User: The target is the J domain of human sacsin.

Target sequence: ILKEVTSVVEQAWKLPESERKKIIRRLYLKWHPDKNPENHDIANEVFKHLQNEINRLEKQAFLDQNADRASRRTFSTSASRFQSDKYS

Starting antibody Fv, numbered sequentially along each chain: VH: EVQLVQSGAEVKKPGSSVKVSCKASGYSFTSYDMHWVRQAPGQGLEWIGEIFPIVNLVNYNQKFKDRATLTVDKSTSTAYMELSSLRSEDTAVYYCARIDDDIDEGTLDAIWGQGTLVTVSS VL: DIQMTQSPSSVSASVGDRVTITCKASQGISNELAWYQQKPGKSPKLLIYAAHNLASGVPSRFSDSGSGTDFTLTISSLQPEDFATYFCQQYRYIPLTFGGGTKVEIK

Co-folded model of the target and the binder:
Amino acid sequence: ILKEVTSVVEQAWKLPESERKKIIRRLYLKWHPDKNPENHDIANEVFKHLQNEINRLEKQAFLDQNADRASRRTFSTSASRFQSDKYS
Amino acid sequence: EVQLVQSGAEVKKPGSSVKVSCKASGYSFTSYDMHWVRQAPGQGLEWIGEIFPIVNLVNYNQKFKDRATLTVDKSTSTAYMELSSLRSEDTAVYYCARIDDDIDEGTLDAIWGQGTLVTVSS
Amino acid sequence: DIQMTQSPSSVSASVGDRVTITCKASQGISNELAWYQQKPGKSPKLLIYAAHNLASGVPSRFSDSGSGTDFTLTISSLQPEDFATYFCQQYRYIPLTFGGGTKVEIK
């Protein structure tokens, strides 16, 4: 179950943002502990795992974006610093 | 033009299974989820479930969880709904639908197949 | 599951009449409600989504009002092509749920 959830989340991260958000929302709804009373402990573990994987992928995407910006900006520390300050 | 074309009508005996196909064209099949909805004669609409083709994620209405199976064939842009252990009350028109809701934008777009009549009788 | 209670179950009306159909959700669904038109032997056709947004090609005589739990579809001046069954559907929660339908018939 956990391996399958990880695979779904990683594939969703390759999709356009709107579709990724829909898939993630549906995963949360599928594995919500209240919706899985007969498997509450497993559902709770999957729910926590899902949150951890999303946090990991969001952090990785942020780091990759910053590395890519630095790579494309080959010249100015001021430009990189300015871009970082304006980053939102 | 977006189109969903379903397989033809079927007559089934109680206890058997049916598999309805839904071939999509005119859009990127893997970019949208597919829904299955049924309508018994003279009755309202009932949601069976949804499938996300790219990741094969399926959410079922709890009523059908033990009997319904949603699958896709990405190579042919075709979605399938299989319902097992058929009963007379499963007699209905079965629809596939692309019901595209955008939570952030609050928009919805809905494209329906033509429907597939499944008749379950002795 | 969200129950969608639709009334009336049928309406007998004449061309030119104003027709009003109501839909009530058992819990708040914000504005995430859609209205569909269905003619005999045909699949549903989307009319309105997110309360107040007409789908492409839908005549302006169709409108709705409401938010939260209580919603109303109005046909301001009924035309011959409007005799059909109308359904509401909520899309805030899964399972997606539909109203029982309102058949609009010629008087």
């Amino acid at each position: 179950i956990l391996k399958e959830v990880t695979s779904v989340v990683e594939q969703a991260w390759k999709l356009p943002e709107s579709e990724r958000k829909k898939i993630i929302r549906r995963l949360y709804l599928k594995w919500h502990p209240d919706k899985n009373p007969e498997n509450h402990d497993i559902a709770n573990e999957v729910f926590k795992h899902l949150q951890n994987e999303i946090n990991r992928l969001e952090k990785q995407a942020f780091l990759d974006q910053n590395a890519d910006r630095a790579s494309r900006r080959t010249f100015s520390t001021s430009a990189s610093r300015f871009q970082s300050d304006k980053y939102s | 033009e977006v189109q969903l074309v379903q397989s033809g009508a079927e007559v089934k005996k109680p206890g058997s299974s049916v598999k309805v196909s839904c071939k999509a064209s005119g859009y990127s099949f893997t970019s949208y989820d597919m829904h299955w909805v049924r309508q018994a004669p003279g009755q309202g609409l009932e949601w069976i479930g949804e499938i996300f083709p790219i990741v094969n994620l399926v959410n079922y209405n709890q009523k059908f969880k033990d009997r319904a199976t949603l699958t896709v064939d990405k190579s042919t842009s075709t979605a399938y709904m299989e319902l097992s252990s058929l009963r007379s009350e499963d007699t209905a028109v079965y629809y596939c639908a692309r019901i595209d809701d955008d939570i952030d934008e609050g928009t919805l777009d809905a494209i329906w197949g033509q429907g597939t009549l499944v008749t379950v009788s002795s | 599951d969200i129950q969608m209670t639709q009334s009336p179950s049928s309406v007998s009306a004449s061309v030119g009449d104003r027709v009003t159909i109501t839909c009530k959700a058992s819990q708040g669904i914000s504005n995430e409600l859609a209205w569909y038109q269905q003619k005999p032997g045909k699949s549903p056709k989307l009319l309105i989504y997110a309360a107040h947004n007409l789908a492409s090609g839908v005549p302006s005589r169709f409108s709705d009002s409401g938010s939260g739990t209580d919603f109303t579809l109005t046909i301001s001046s009924l035309q011959p092509e409007d005799f059909a069954t109308y359904f509401c559907q909520q899309y805030r929660y899964i399972p997606l749920t539909f109203g029982g339908g309102t058949k609009v018939e010629i008087k």

All structures and outcomes here are computed predictions, and none has been confirmed by experiment.

What happens with VH F52Y, VL S30D and VL H52F together?

Model: This mutant is less likely to bind than the starting design, by the model. The edits add a hydroxyl in CDR-H2, an acid in CDR-L1 and a hydrophobic ring in CDR-L2. Neither design is placed reliably on the target, so contacts cannot explain the drop. The start remains the running best.

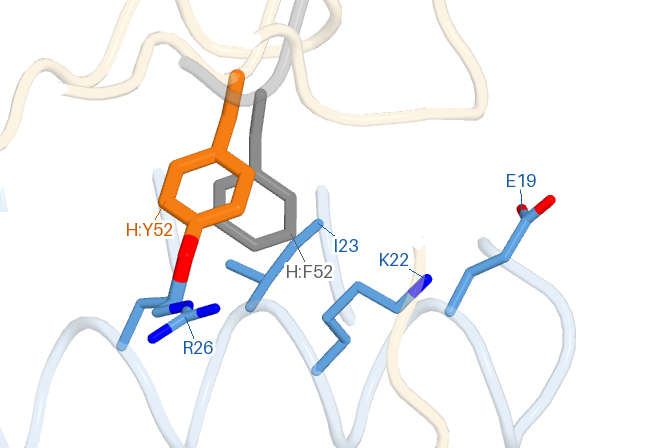
VH F52Y with target Glu19, Lys22, Ile23 and Arg26, showing the old side chain in gray, the new in orange and the target's residues in blue. Each close-up shows one of several predicted models, with close polar atoms joined by dashes; the text follows the consensus of the predictions, so the two can differ.

User: What about VH D100W?

Model: It is predicted to weaken binding and is dropped. A small acid in CDR-H3 becomes a bulky aromatic. Either charge or size could matter, but the binding geometry is uncertain before and after.

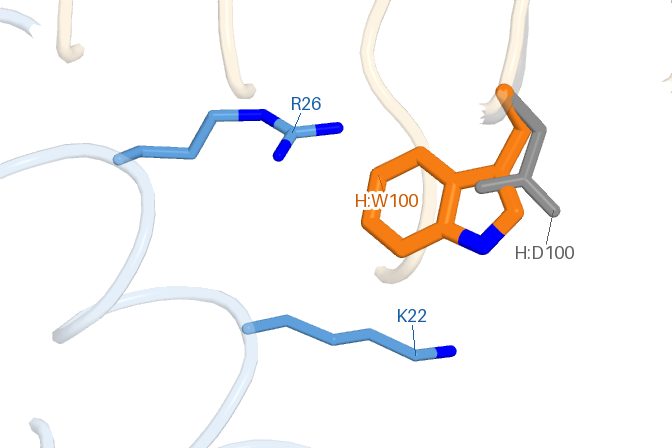
VH D100W with target Lys22 and Arg26.

User: And VH I54R, V55Y and D104E?

Model: The model makes binding less likely, so the start stays. Two aliphatic CDR-H2 residues become larger and more polar, while a CDR-H3 acid lengthens. Their effects cannot be separated, and there is no dependable complex to inspect.

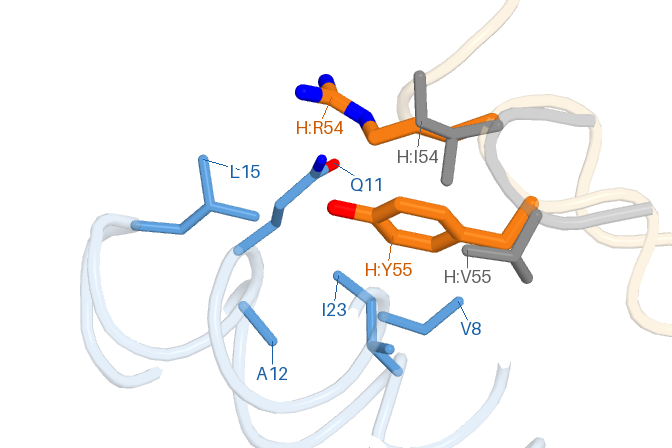
VH V55Y and I54R with target Val8, Gln11, Ala12, Leu15 and Ile23.

User: How do VH E50Q, V58W and D101Q fare?

Model: This mutant is probably less likely to bind, by the model, and is not kept. It neutralizes acids in CDR-H2 and CDR-H3 and adds a large ring. With the placement still unresolved, lost charge is only a possible cause.

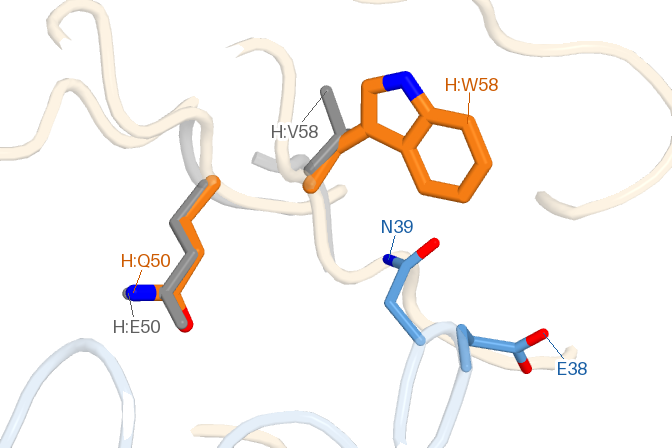
VH V58W and E50Q with target Glu38 and Asn39.

User: What does VL I94D do?

Model: It probably weakens predicted binding. A hydrophobic CDR-L3 side chain gives way to a short acid, with no trustworthy contacts to account for the result. The start is still the running best.

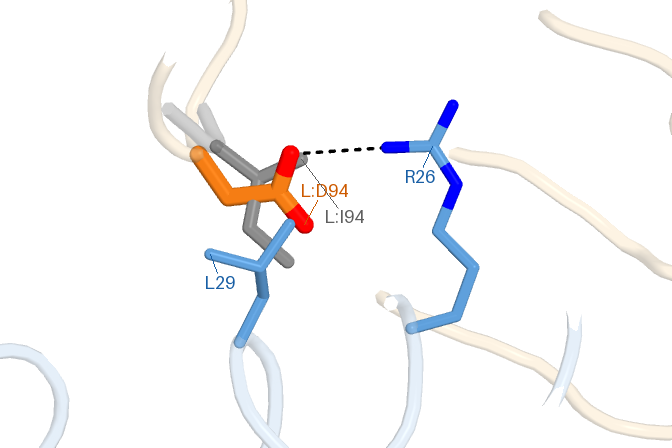
VL I94D with target Arg26 and Leu29.

User: What about VH F52N?

Model: Predicted binding is essentially unchanged. Swapping the CDR-H2 ring for a small polar amide leaves the antibody without a settled position on the target, and the edit is not carried forward.

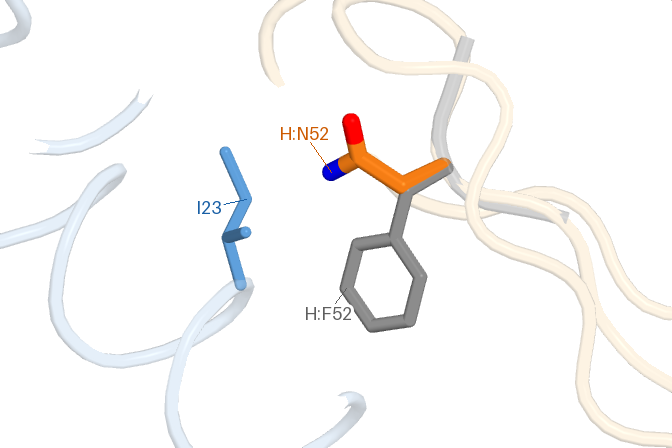
VH F52N with target Ile23.

User: And VH F52I, at the same position?

Model: It is predicted to strengthen binding slightly, and this mutant becomes the running best. The complex is now defined well enough to read: VH Ile52 rests against target Ile23 and Arg26. A branched hydrocarbon plausibly suits that isoleucine and the aliphatic part of the arginine. The earlier phenylalanine has no reliable contacts to compare, so the reason for the edge is unclear.

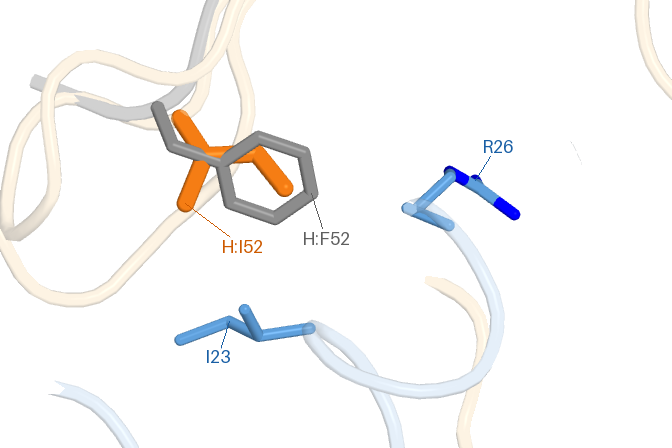
VH F52I with target Ile23 and Arg26.

User: From there, what do VH I52F, VH N59W and VL I94Y do?

Model: By the model, this mutant is about as likely to bind as the running best, which stays. VH Phe52 keeps the contacts with target Ile23 and Arg26 and adds Lys22. VH Trp59 touches target Lys30, as the asparagine does, and also reaches Trp31. At VL 94, contact with target Leu29 gives way to packing and a backbone-to-backbone hydrogen bond with Lys35.

The antibody also shifts. Among other changes, VH Ser31 gains a hydrogen bond to target Lys22, VH Glu50 loses its salt bridge to target Arg26, and VH Ile54 leaves target Leu15. Gains and losses may cancel.

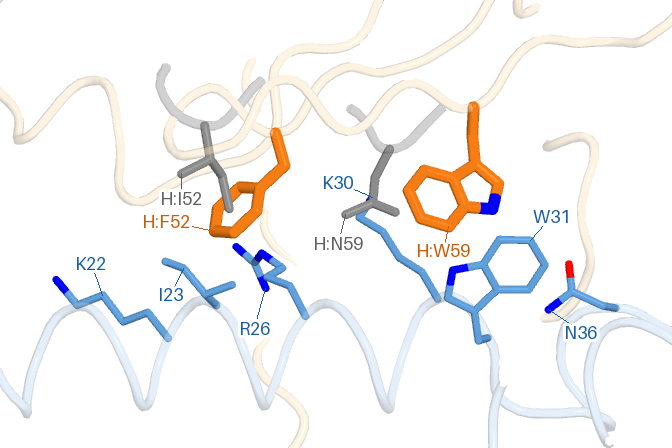
VH I52F and N59W with target Lys22, Ile23, Arg26, Lys30, Trp31 and Asn36.

User: What about VH V55M, V58Y and N59E?

Model: Together they are predicted to weaken binding, and they are discarded. In the running best, VH Val55 nestles against target Val8, Gln11 and Ile23, the VH Val58 backbone hydrogen-bonds to target Lys30, and VH Asn59 lies against that lysine. The mutant can no longer be placed reliably. This stretch of CDR-H2 may fit less well, though no single edit can be blamed.

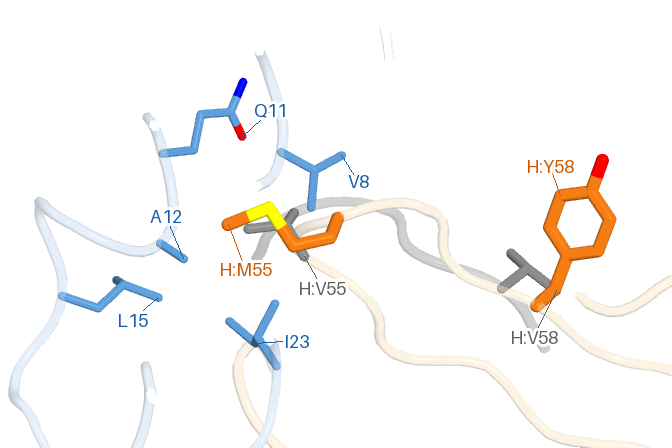
VH V55M and V58Y with target Val8, Gln11, Ala12, Leu15 and Ile23.

User: How does VL R92S do?

Model: It makes no appreciable difference to predicted binding and is not kept. In CDR-L3, VL Arg92 makes a backbone hydrogen bond to target Arg25, whereas the serine touches target Lys86. Elsewhere, VH Ser31 gains a hydrogen bond to target Glu19, but VH Val58 and Asn59 lose target Lys30, and VH Asp104 approaches the like-charged target Glu17. It looks like an even trade.

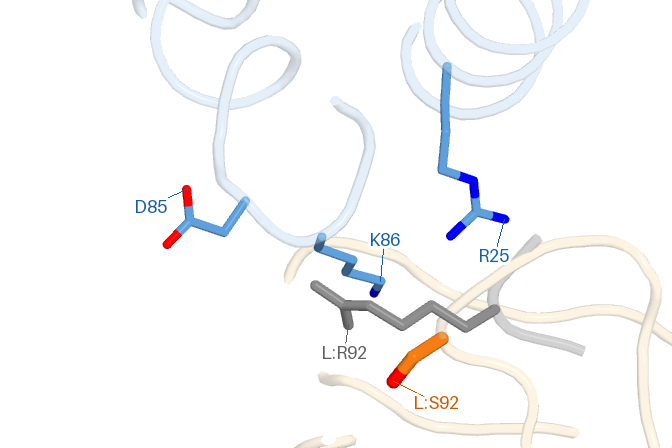
VL R92S with target Arg25, Asp85 and Lys86.

User: And VH E50S, N59Q and D101Y?

Model: Binding is about equally likely, by the model, so the running best stands. Before the edits, VH Glu50 forms a salt bridge with target Arg26, VH Asp101 pairs with target Arg25 and Arg26, and VH Asn59 touches target Lys30. The mutant lacks both acids and has no clear placement. The contacts do not explain why the outcome holds level.

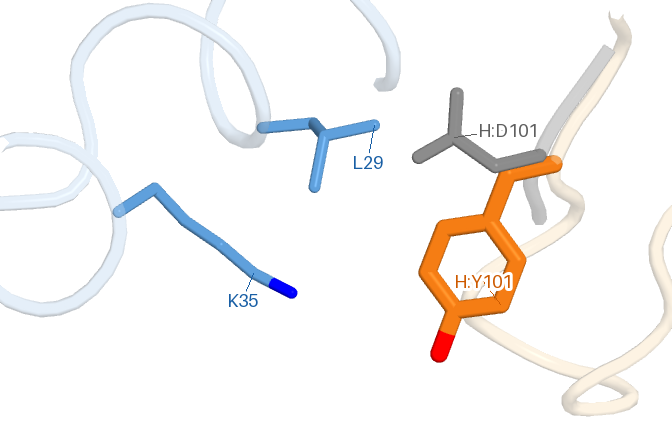
VH D101Y with target Leu29 and Lys35.

User: What does VH D33Q do?

Model: This edit is predicted to strengthen binding and joins VH F52I in the running best. In CDR-H1, VH Asp33 only grazes target Lys22 and Arg26, while the glutamine hydrogen-bonds to that arginine. Its longer, neutral side chain may reach the partner more comfortably. VH Ser31 also gains a hydrogen bond to target Glu19, while VH Ile103 loses touch with target Lys21.

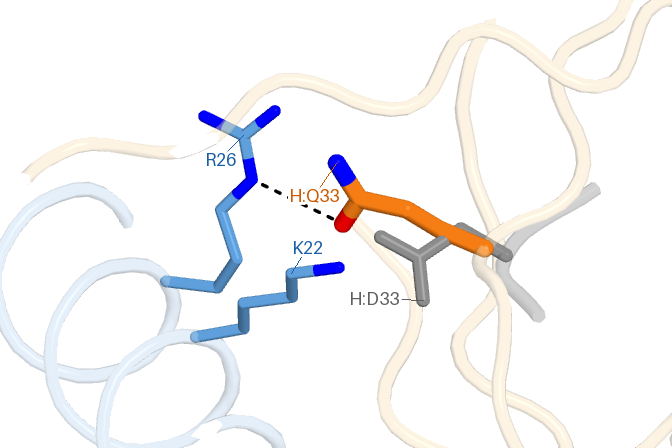
VH D33Q with target Lys22 and Arg26.

User: What about VH I52F with VL R92S and I94Y?

Model: The mutant is more likely to bind, by the model, and becomes the running best. VH Phe52 adds target Lys22 to the isoleucine's contacts with Ile23 and Arg26. VL 92 trades its backbone hydrogen bond to target Arg25 for backbone and side-chain bonds to Lys35. VL Tyr94 retains the contact with target Leu29, extends to Lys30 and hydrogen-bonds to Arg26, as suits a ring tipped with a hydroxyl.

Nearby, VH Asn59 gains a hydrogen bond to target Lys30, and VH Gln33 now leans on target Arg26 without hydrogen bonding. Each edit also appears in an earlier mutant with unchanged predicted binding, so the benefit may depend on their combination or on VH Gln33.

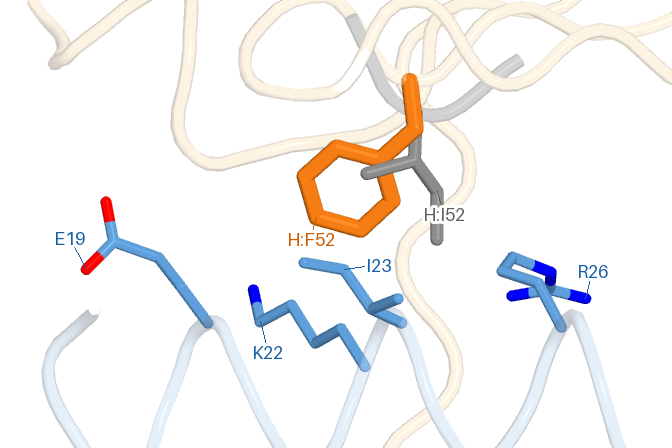
VH I52F with target Glu19, Lys22, Ile23 and Arg26.

User: And VH Q33D on that background?

Model: Restoring the aspartate is predicted to weaken binding, so glutamine stays. VH Asp33 still lies against target Arg26 and even forms a salt bridge with it. However, VH Glu50 and Asp101 lose their salt bridges to that arginine, and VL Tyr94 loses its hydrogen bond to it. The extra acid seems to compete for a residue that is already well partnered.

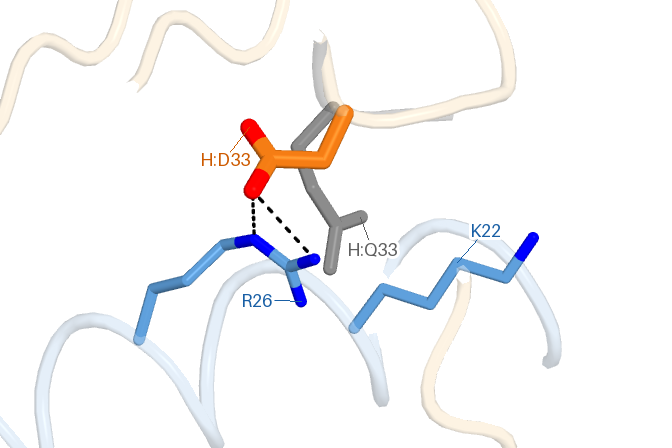
VH Q33D with target Lys22 and Arg26.

User: Which design is best overall?

Model: It is the one carrying VH D33Q, VL R92S and VL I94Y, with VH 52 back at phenylalanine. By the model, it is far more likely to bind than the start, and its interface is predicted with moderate confidence.

Its sequence: VH: EVQLVQSGAEVKKPGSSVKVSCKASGYSFTSYQMHWVRQAPGQGLEWIGEIFPIVNLVNYNQKFKDRATLTVDKSTSTAYMELSSLRSEDTAVYYCARIDDDIDEGTLDAIWGQGTLVTVSS VL: DIQMTQSPSSVSASVGDRVTITCKASQGISNELAWYQQKPGKSPKLLIYAAHNLASGVPSRFSDSGSGTDFTLTISSLQPEDFATYFCQQYSYYPLTFGGGTKVEIK

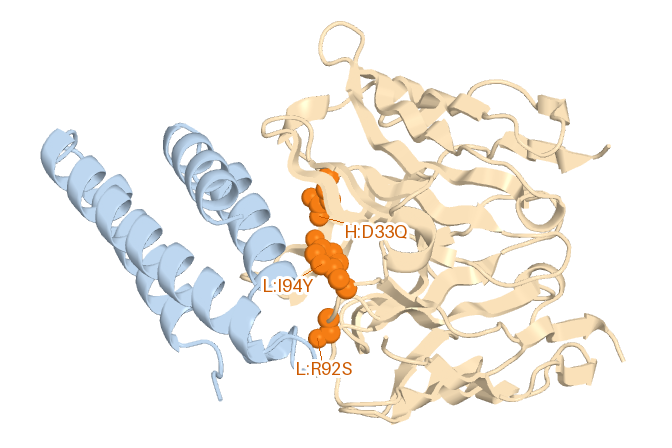
The whole final complex, with the target in pale blue, the binder in pale orange and side chains that differ from the start as orange spheres.

User: What does this target want from a binder?

Model: The predictions favor well-placed acids against its basic, largely helical surface. VH Glu50 pairs with target Arg26, VH Asp100 with target Lys22, VH Asp101 with target Arg25 and Arg26, VH Asp104 with target Lys21 and Arg81, and VL Glu32 with target Arg25. Not all are shown to be essential, since a mutant lacking VH Glu50 and Asp101 comes out level.

Beside these charges, the favored design has hydrophobic CDR-H2 side chains: VH Phe52, Ile54, Val55 and Leu57 cover the patch around target Leu15, Ile23 and Leu27. Isoleucine also serves at VH 52. In CDR-L3, a small polar serine at VL 92 and a tyrosine at VL 94 are favored as a set with VH Phe52, offering hydrogen bonds to target Lys35 and Arg26.

The predictions disfavor tryptophan at VH 100, probably aspartate at VL 94, and the grouped edits that enlarge VH 55 and its neighbors. Their clearest preference is for neutral glutamine over aspartate at VH 33, seen in two backgrounds: even on a basic target, avoid an acid that may draw an arginine away from its other partners.